Our starting design is a nanobody whose binding loops rest against strands and a neighbouring helix of a DUF4286 domain-containing protein from an unclassified Prevotella.

Target: MILLNTSFHLDSVLRDEFLSWINDVYKPAISSSGNFSDFLFARILEEVGQGVDAYCFQCRSASESDAKDWRDNAGVKLMSSFARRFPERVVYFTTLMEIL

Starting nanobody: QVQLQQSGGGLVQAGGSLRLSCAASGRTIFIPVIGWFRQAPGKEREFVGGISTITGSTTYADSVRGRFTISRDDAKATVYLQMNSLKPEDTAVYYCATGRSSDYLTDPRRMTIWGQGTQVTVSS

A model of the two together, with the target as the first chain:
């Protein structure tokens, strides 16, 4: 079982706009792929920097190749739209993991 | 509001060494990666090497692996490219760059902020 984790760090002033984008754009896009299940979206409580909010979005896939394919195709396009929507004061990174 | 300032280029004979610097300013918490790219006359900009500021891991283009080393000084918010065993084909303008994610370290099209460029010339 594969876990796809995307971490987001952003200036706290962007919180409401980011949460709207997550709900209106990101969640629909990743759920519509059909490759993922068991979605989790959480705010990371540990402080990563003054005035910075941190979040993670996790989902599961039965197929490493399907998870990589999504990340490297549709996922790239989705995250490019994120970078255009939030051109400054944001960072994201994606980690593929095997659930043991 | 992140800015990258480069230094350290110049002229060197083949087999020599140079160290390039890329100093970041502004809100550096929003710099997930520093990538080094180079552009020779008449060629497209190509990936040289890079470092994730999230994990510290480094990646290098095959043409420079074993000769170039990336390091960083977090206190100075500076990334270094140590270039050893330089060859005439290493002659180019070298750029450091960052973007919104470390996921695209090797792709210059994903970089959104660029340093000003530093000429490196390797004579035979």
């Amino acid at each position: 079982m594969i876990l796809l984790n995307t971490s987001f760090h952003l200036d706290s002033v962007l919180r409401d706009e980011f949460l709207s984008w997550i709900n209106d754009v990101y969640k629909p896009a990743i759920s519509s792929s059909g490759n993922f299940s068991d979605f989790l979206f959480a705010r990371i409580l540990e402080e990563v920097g003054q005035g910075v909010d941190a979040y993670c979005f996790q989902c599961r896939s039965a197929s490493e190749s399907d998870a990589k394919d999504w990340r490297d195709n549709a996922g790239v396009k989705l995250m490019s739209s994120f970078a255009r929507r939030f051109p400054e004061r944001v960072v994201y990174f994606t980690t593929l993991m095997e659930i043991l | 509001q992140v800015q990258l300032q480069q230094s350290g280029g110049g002229l060197v004979q083949a087999g020599g060494s140079l160290r390039l610097s890329c100093a970041a300013s502004g809100r550096t918490i929003f710099i997930p990666v520093i990538g080094w790219f180079r552009q020779a006359p008449g060629k497209e900009r190509e990936f040289v090497g890079g470092i994730s500021t999230i994990t510290g891991s480094t990646t290098y283009a095959d043409s420079v692996r074993g000769r170039f080393t990336i390091s960083r000084d977090d206190a100075k918010a500076t990334v270094y490219l140590q270039m050893n065993s330089l060859k005439p084909e290493d002659t180019a303008v070298y750029y450091c760059a960052t973007g919104r994610s470390s996921d695209y370290l090797t792709d210059p099209r994903r970089m959104t902020i660029w340093g000003q460029g530093t000429q490196v010339t390797v004579s035979s």

In the nanobody's CDR1, Arg27 forms a salt bridge with target Asp11, while Ile29, Phe30 and Pro32 cover a patch around target Val52 and Val91. Ile54 in CDR2 leans on target Phe93. In CDR3, Arg100, Ser101 and Asp103 hydrogen-bond along the target strand from Val90 to Thr94, and Tyr104 and Arg110 reach the target's helical Val76 and Ser80.

Numbering is sequential along each chain and follows no antibody scheme. Every structure and binding effect here is computed, not measured. Each round starts from the baseline, the best design so far.

## Round 1

How does the S101F, D103F, R110Q variant stack up against the baseline?

Prediction: Far behind it. Binder Ser101 and Asp103 normally hydrogen-bond to target Tyr92 and Thr94, and Arg110 to Ser80. The variant has no reliable placement. Phenylalanine side chains cannot supply those strand bonds, which may contribute.

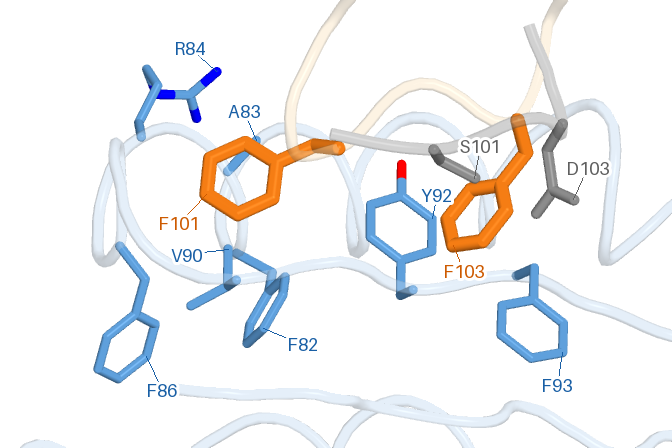
D103F and S101F overlaid on the baseline pose, with old side chains gray, new ones orange, and target residues including Tyr92 and Phe93 blue. The close-ups each come from a single predicted structure, whose polar contacts are dashed; the text follows the consensus of the predictions, so the two can differ.

## Round 2

Would S52M, Y104G and T112Y be a gain or a loss for binding?

Prediction: A loss. Binder Ser52 and Thr112 have no lasting target contacts, whereas Tyr104 lies against target Val76. Removing its ring is the natural suspect, although the new arrangement is uncertain.

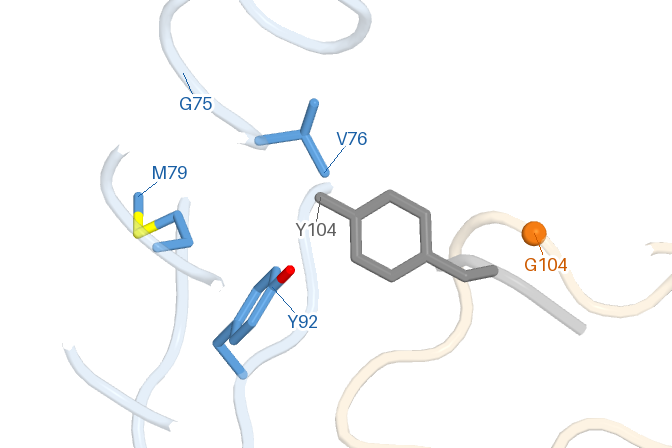
Y104G near target Val76 and Met79.

## Round 3

Do R27F, Y104R and R110I improve complementarity at the interface?

Prediction: No, binding worsens greatly. No dependable pose emerges. Chemically, phenylalanine cannot keep the salt bridge to target Asp11, isoleucine cannot keep the bond to Ser80, and arginine brings charge toward nonpolar Val76.

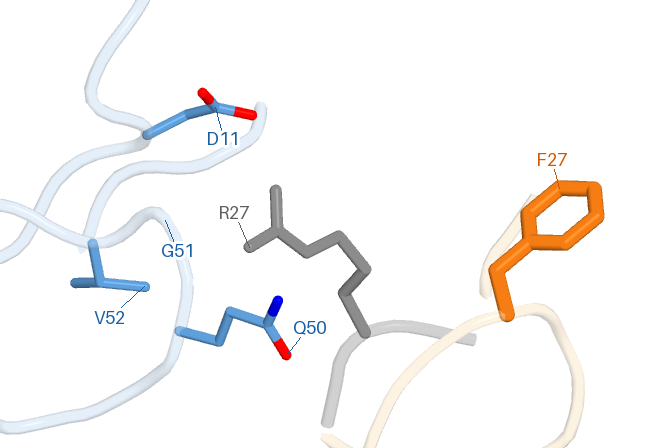
R27F overlaid on the baseline pose, near target Asp11 and Gln50.

## Round 4

Where do P32G, S101D and Y104W leave us relative to the baseline?

Prediction: Far behind. The original residues touch target Val91, Tyr92 and Val76, respectively. Glycine may loosen CDR1, and the added charge and bulk may disturb CDR3, but the variant's contacts are unresolved.

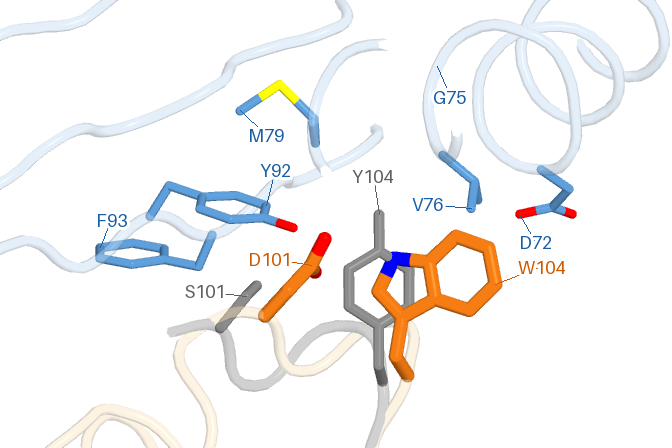
Y104W and S101D overlaid on the baseline pose, near target Val76 and Tyr92.

## Round 5

Would binding gain or lose from S52D, T53G and R110L?

Prediction: It loses heavily. Of these binder positions, only Arg110 has a steady contact, its hydrogen bond to target Ser80. Leucine cannot make that bond, but without a trustworthy pose the size of the loss is unexplained.

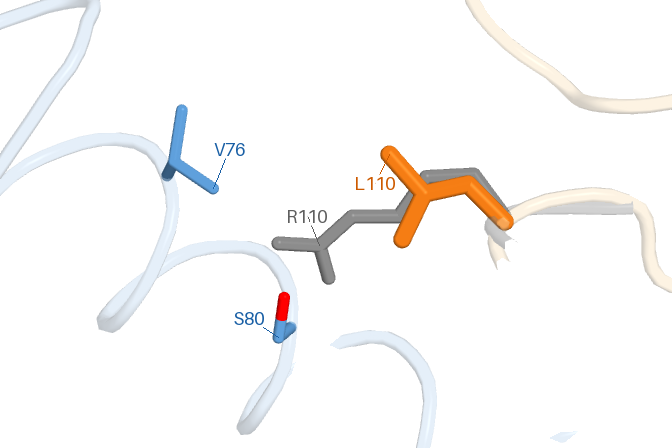
R110L overlaid on the baseline pose, near target Val76 and Ser80.

## Round 6

Do F30V, I54R and S101L make the surfaces fit better?

Prediction: No, binding is much worse. Binder Phe30 nestles among target Leu10, Val52, Val90 and Val91, a patch valine may be too small to cover. The contacts with target Phe93 and Tyr92 are also at stake, and the uncertain structure cannot separate these effects.

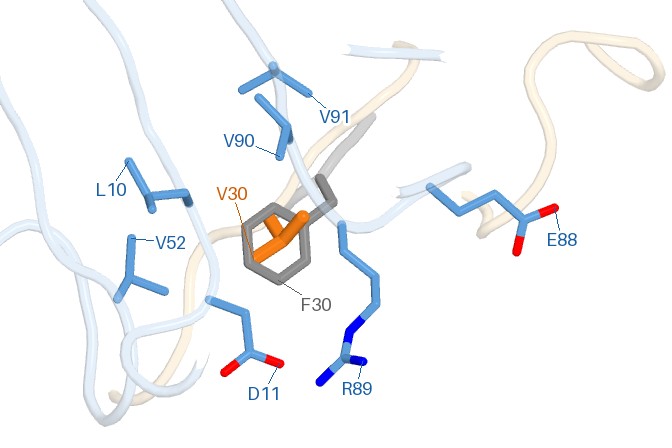
F30V near target Leu10, Val52 and Val91.

## Round 7

How does F30L with I31V and Y104K compare with the baseline?

Prediction: Far behind it. Binder Ile31 only grazes target Val91, so losing the rings of Phe30 and Tyr104 seems more important. The variant cannot be placed reliably, but leucine and lysine both lack a broad, flat packing face.

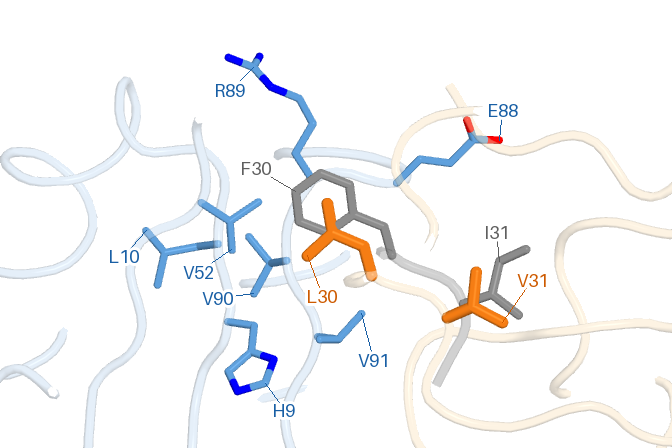
F30L and I31V near target Val52 and Val91.

## Round 8

Are P32L, S101H and Y104W a gain or a loss?

Prediction: A large loss. Each substitution enlarges a side chain already touching the target, at Val91, Tyr92 and Val76 respectively. Crowding is plausible, though there is no firm pose to confirm it.

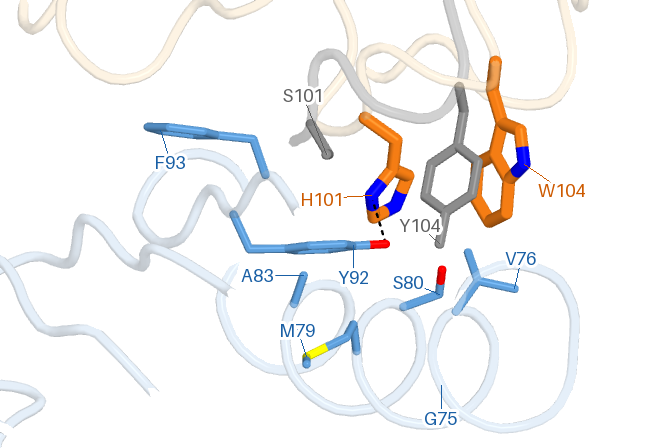
S101H and Y104W near target Val76 and Tyr92.

## Round 9

Does complementarity improve with P32N, S101Y and S102Y?

Prediction: No, binding worsens sharply. Binder Pro32 rests on target Val91, Ser101 bonds to the Tyr92 backbone, and Ser102 brushes the same strand. The new geometry is unclear, but tyrosines may not fit where serines sit so close.

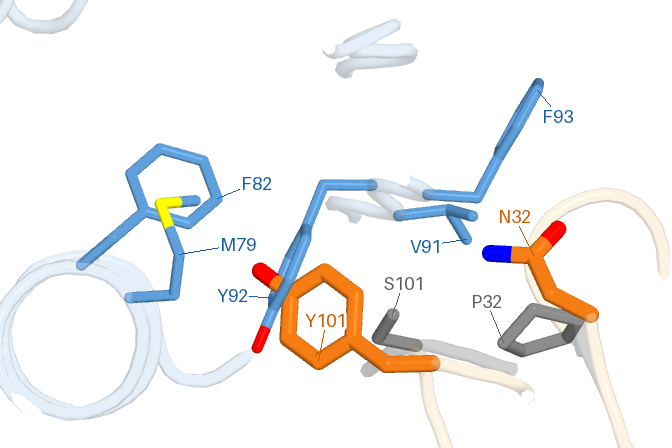
S101Y and P32N overlaid on the baseline pose, near target Val91 and Tyr92.

## Round 10

How does the R100Q, D103Y, R110Y variant stack up?

Prediction: Roughly level. Binder Gln100 keeps arginine's bonds to target Val90 and Tyr92 and adds others to the Ala83 and Phe86 backbone. Tyr103 gives up target Phe93 and Thr94 for Arg71, and Tyr110 loses the Ser80 bond. Gains and losses may cancel, and the baseline stays.

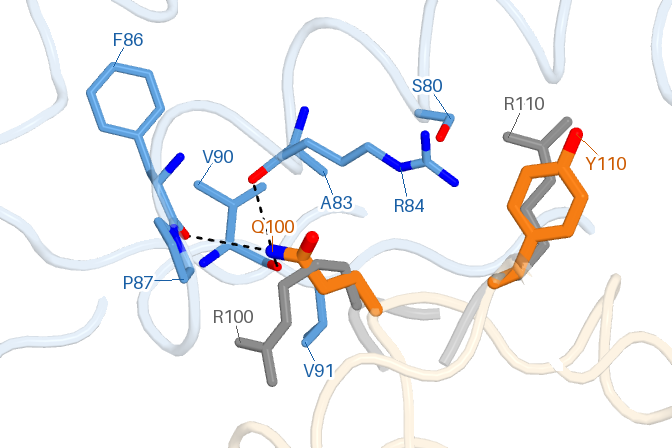
R100Q and R110Y near target Ser80, Ala83 and Phe86.

## Round 11

Would R100W, S102N and Y104F help or hurt binding?

Prediction: They hurt. No convincing placement appears. Tryptophan may fit poorly where binder Arg100 reaches the backbone of target Val90, though the changes beside target Tyr92 and Val76 could also matter. The starting design remains the baseline.

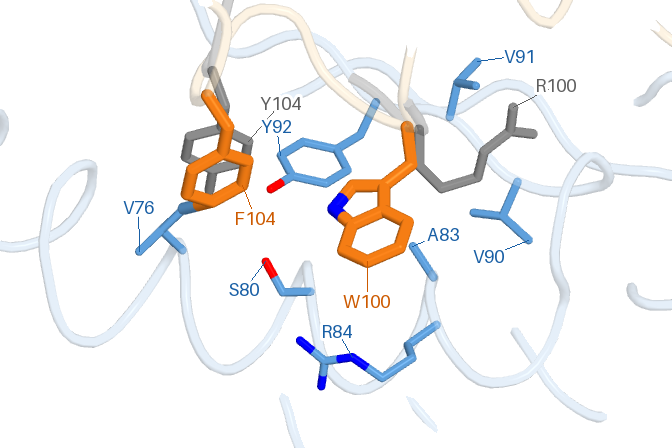
R100W and Y104F near target Val76, Ala83 and Val90.

## Round 12

Do I29F, I31V and R100Q improve complementarity?

Prediction: Yes, binding improves. Where binder Ile29 touches target Val52, the larger Phe29 also reaches His9 and Val48. Gln100 again adds bonds to the backbone of target Ala83 and Phe86, a task suited to an amide that can both donate and accept. Binder Val31 makes no lasting contact, while Arg27 loses its bond to target Gln50 and nears the like-charged Arg89.

The added packing and bonds probably outweigh those costs, though no substitution is isolated. All three carry forward.

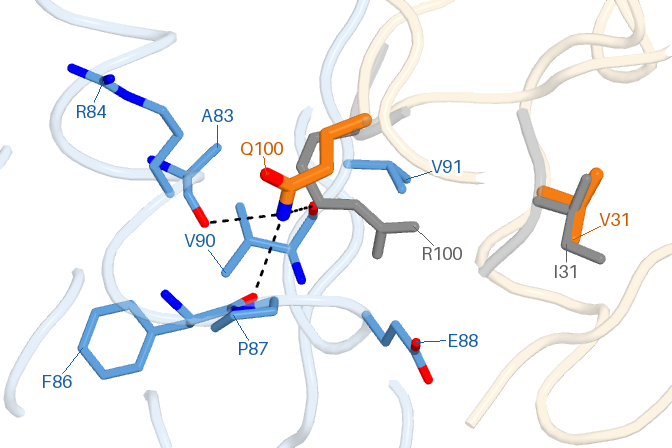
R100Q and I31V near target Ala83, Phe86 and Val91.

## Round 13

How do V33A, S52N and I54R fare against this baseline?

Prediction: Ahead of it. Binder Arg54 lies on target Phe93 as isoleucine does, and arginine can pair well with aromatic rings. Positions 33 and 52 have no steady target contact before or after, while Gln100 gains a bond to the backbone of target Arg84. These contacts do not clearly explain the improvement. All three substitutions are kept.

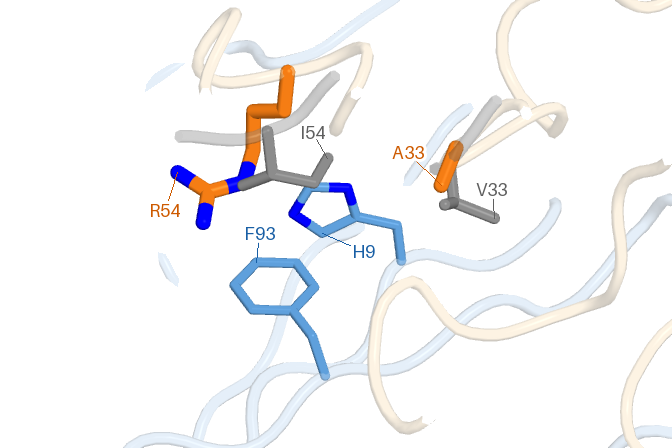
I54R and V33A with target His9 and Phe93.

## Round 14

Would R27K, S101Y and Y104F be a gain or a loss?

Prediction: A large loss. In the current baseline, Tyr104 hydrogen-bonds to target Asp72 and the Arg71 backbone, and phenylalanine lacks the hydroxyl for that. Tyr101 may crowd target Tyr92, while lysine preserves the charge facing Asp11. With the pose unresolved, the blame cannot be divided.

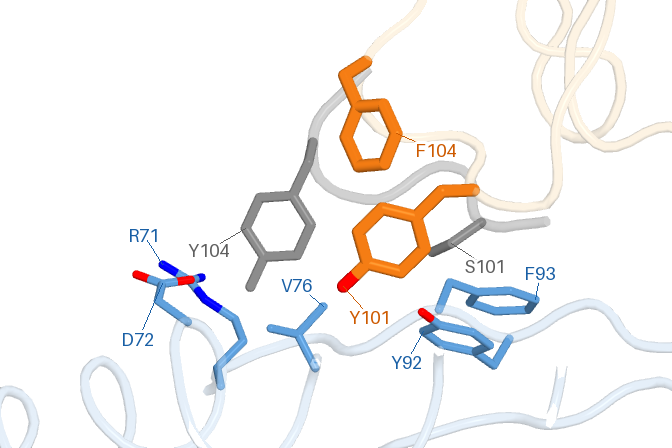
Y104F and S101Y near target Arg71, Asp72 and Tyr92.

## Round 15

Do R27G, D103L and Y104E improve the fit?

Prediction: No, binding worsens greatly. The side chains that bond to target Asp11 and Thr94 are gone, and glutamate may repel target Asp72. This is inference, since the variant has no settled position.

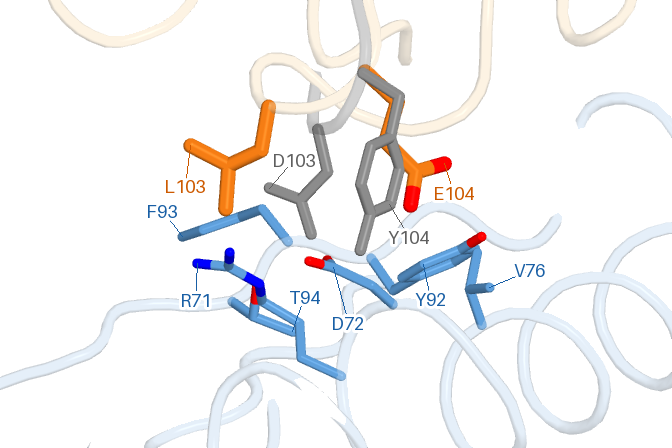
D103L and Y104E overlaid on the baseline pose, near target Asp72 and Thr94.

## Round 16

How does the P32Q, T106D, R110F variant compare with the baseline?

Prediction: Ahead of it. Binder Gln32 keeps proline's contact with target Val91 and adds a hydrogen bond to His9. Arg110 by now rests on target Val76, and Phe110 does likewise, plausibly a better nonpolar match. Position 106 has no steady contact either way, and binder Arg27 gains a bond to the backbone of target Gly51. The three substitutions are adopted together.

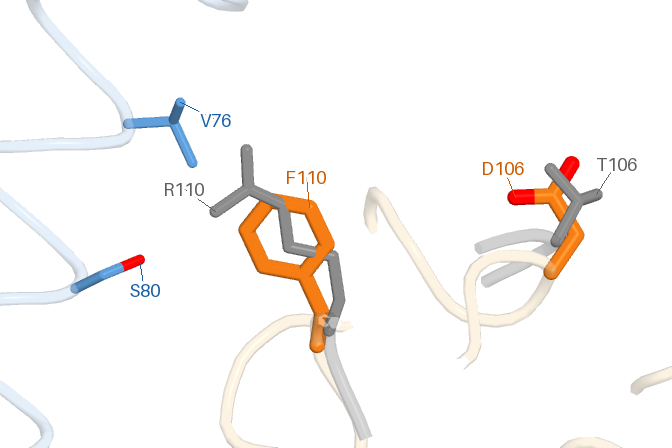
R110F and T106D with target Val76 and Ser80.

## What this target wants

The best design carries I29F, I31V, P32Q, V33A, S52N, I54R, R100Q, T106D and R110F. It is predicted to bind far better than the start, with a confidently modelled interface.

Final nanobody: QVQLQQSGGGLVQAGGSLRLSCAASGRTFFVQAIGWFRQAPGKEREFVGGINTRTGSTTYADSVRGRFTISRDDAKATVYLQMNSLKPEDTAVYYCATGQSSDYLDDPRFMTIWGQGTQVTVSS

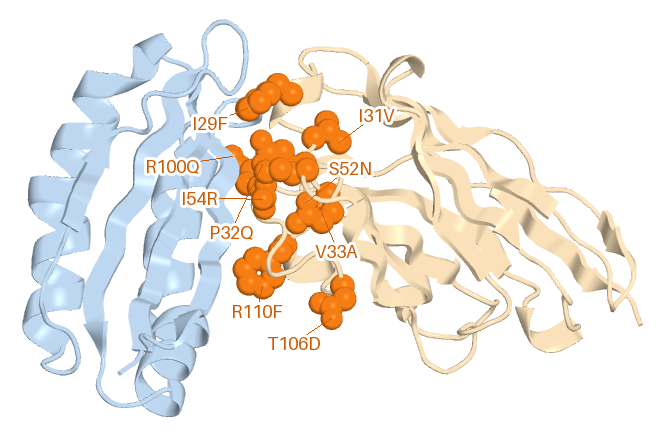
The final complex, with the target pale blue, the binder pale orange and substituted side chains as orange spheres.

In the binder's CDR1, the predictions favor Arg27 opposite target Asp11, aromatic rings at 29 and 30 over the Val52 patch, and glutamine at 32 reaching His9. In CDR2, position 54 covers target Phe93 with either isoleucine or arginine.

In CDR3, they favor polar side chains that bond to target backbone: Gln100, a small Ser101, and Asp103, though tyrosine at 103 is tolerated in one combination. Against the target helix, they favor Tyr104, with its ring on Val76 and its hydroxyl available to Asp72, alongside Phe110.

The predictions argue against shrinking binder Phe30, enlarging Ser101, or replacing Arg27 or Tyr104, since every variant that does so falls behind. Because the substitutions always come in groups, each of these preferences remains an inference.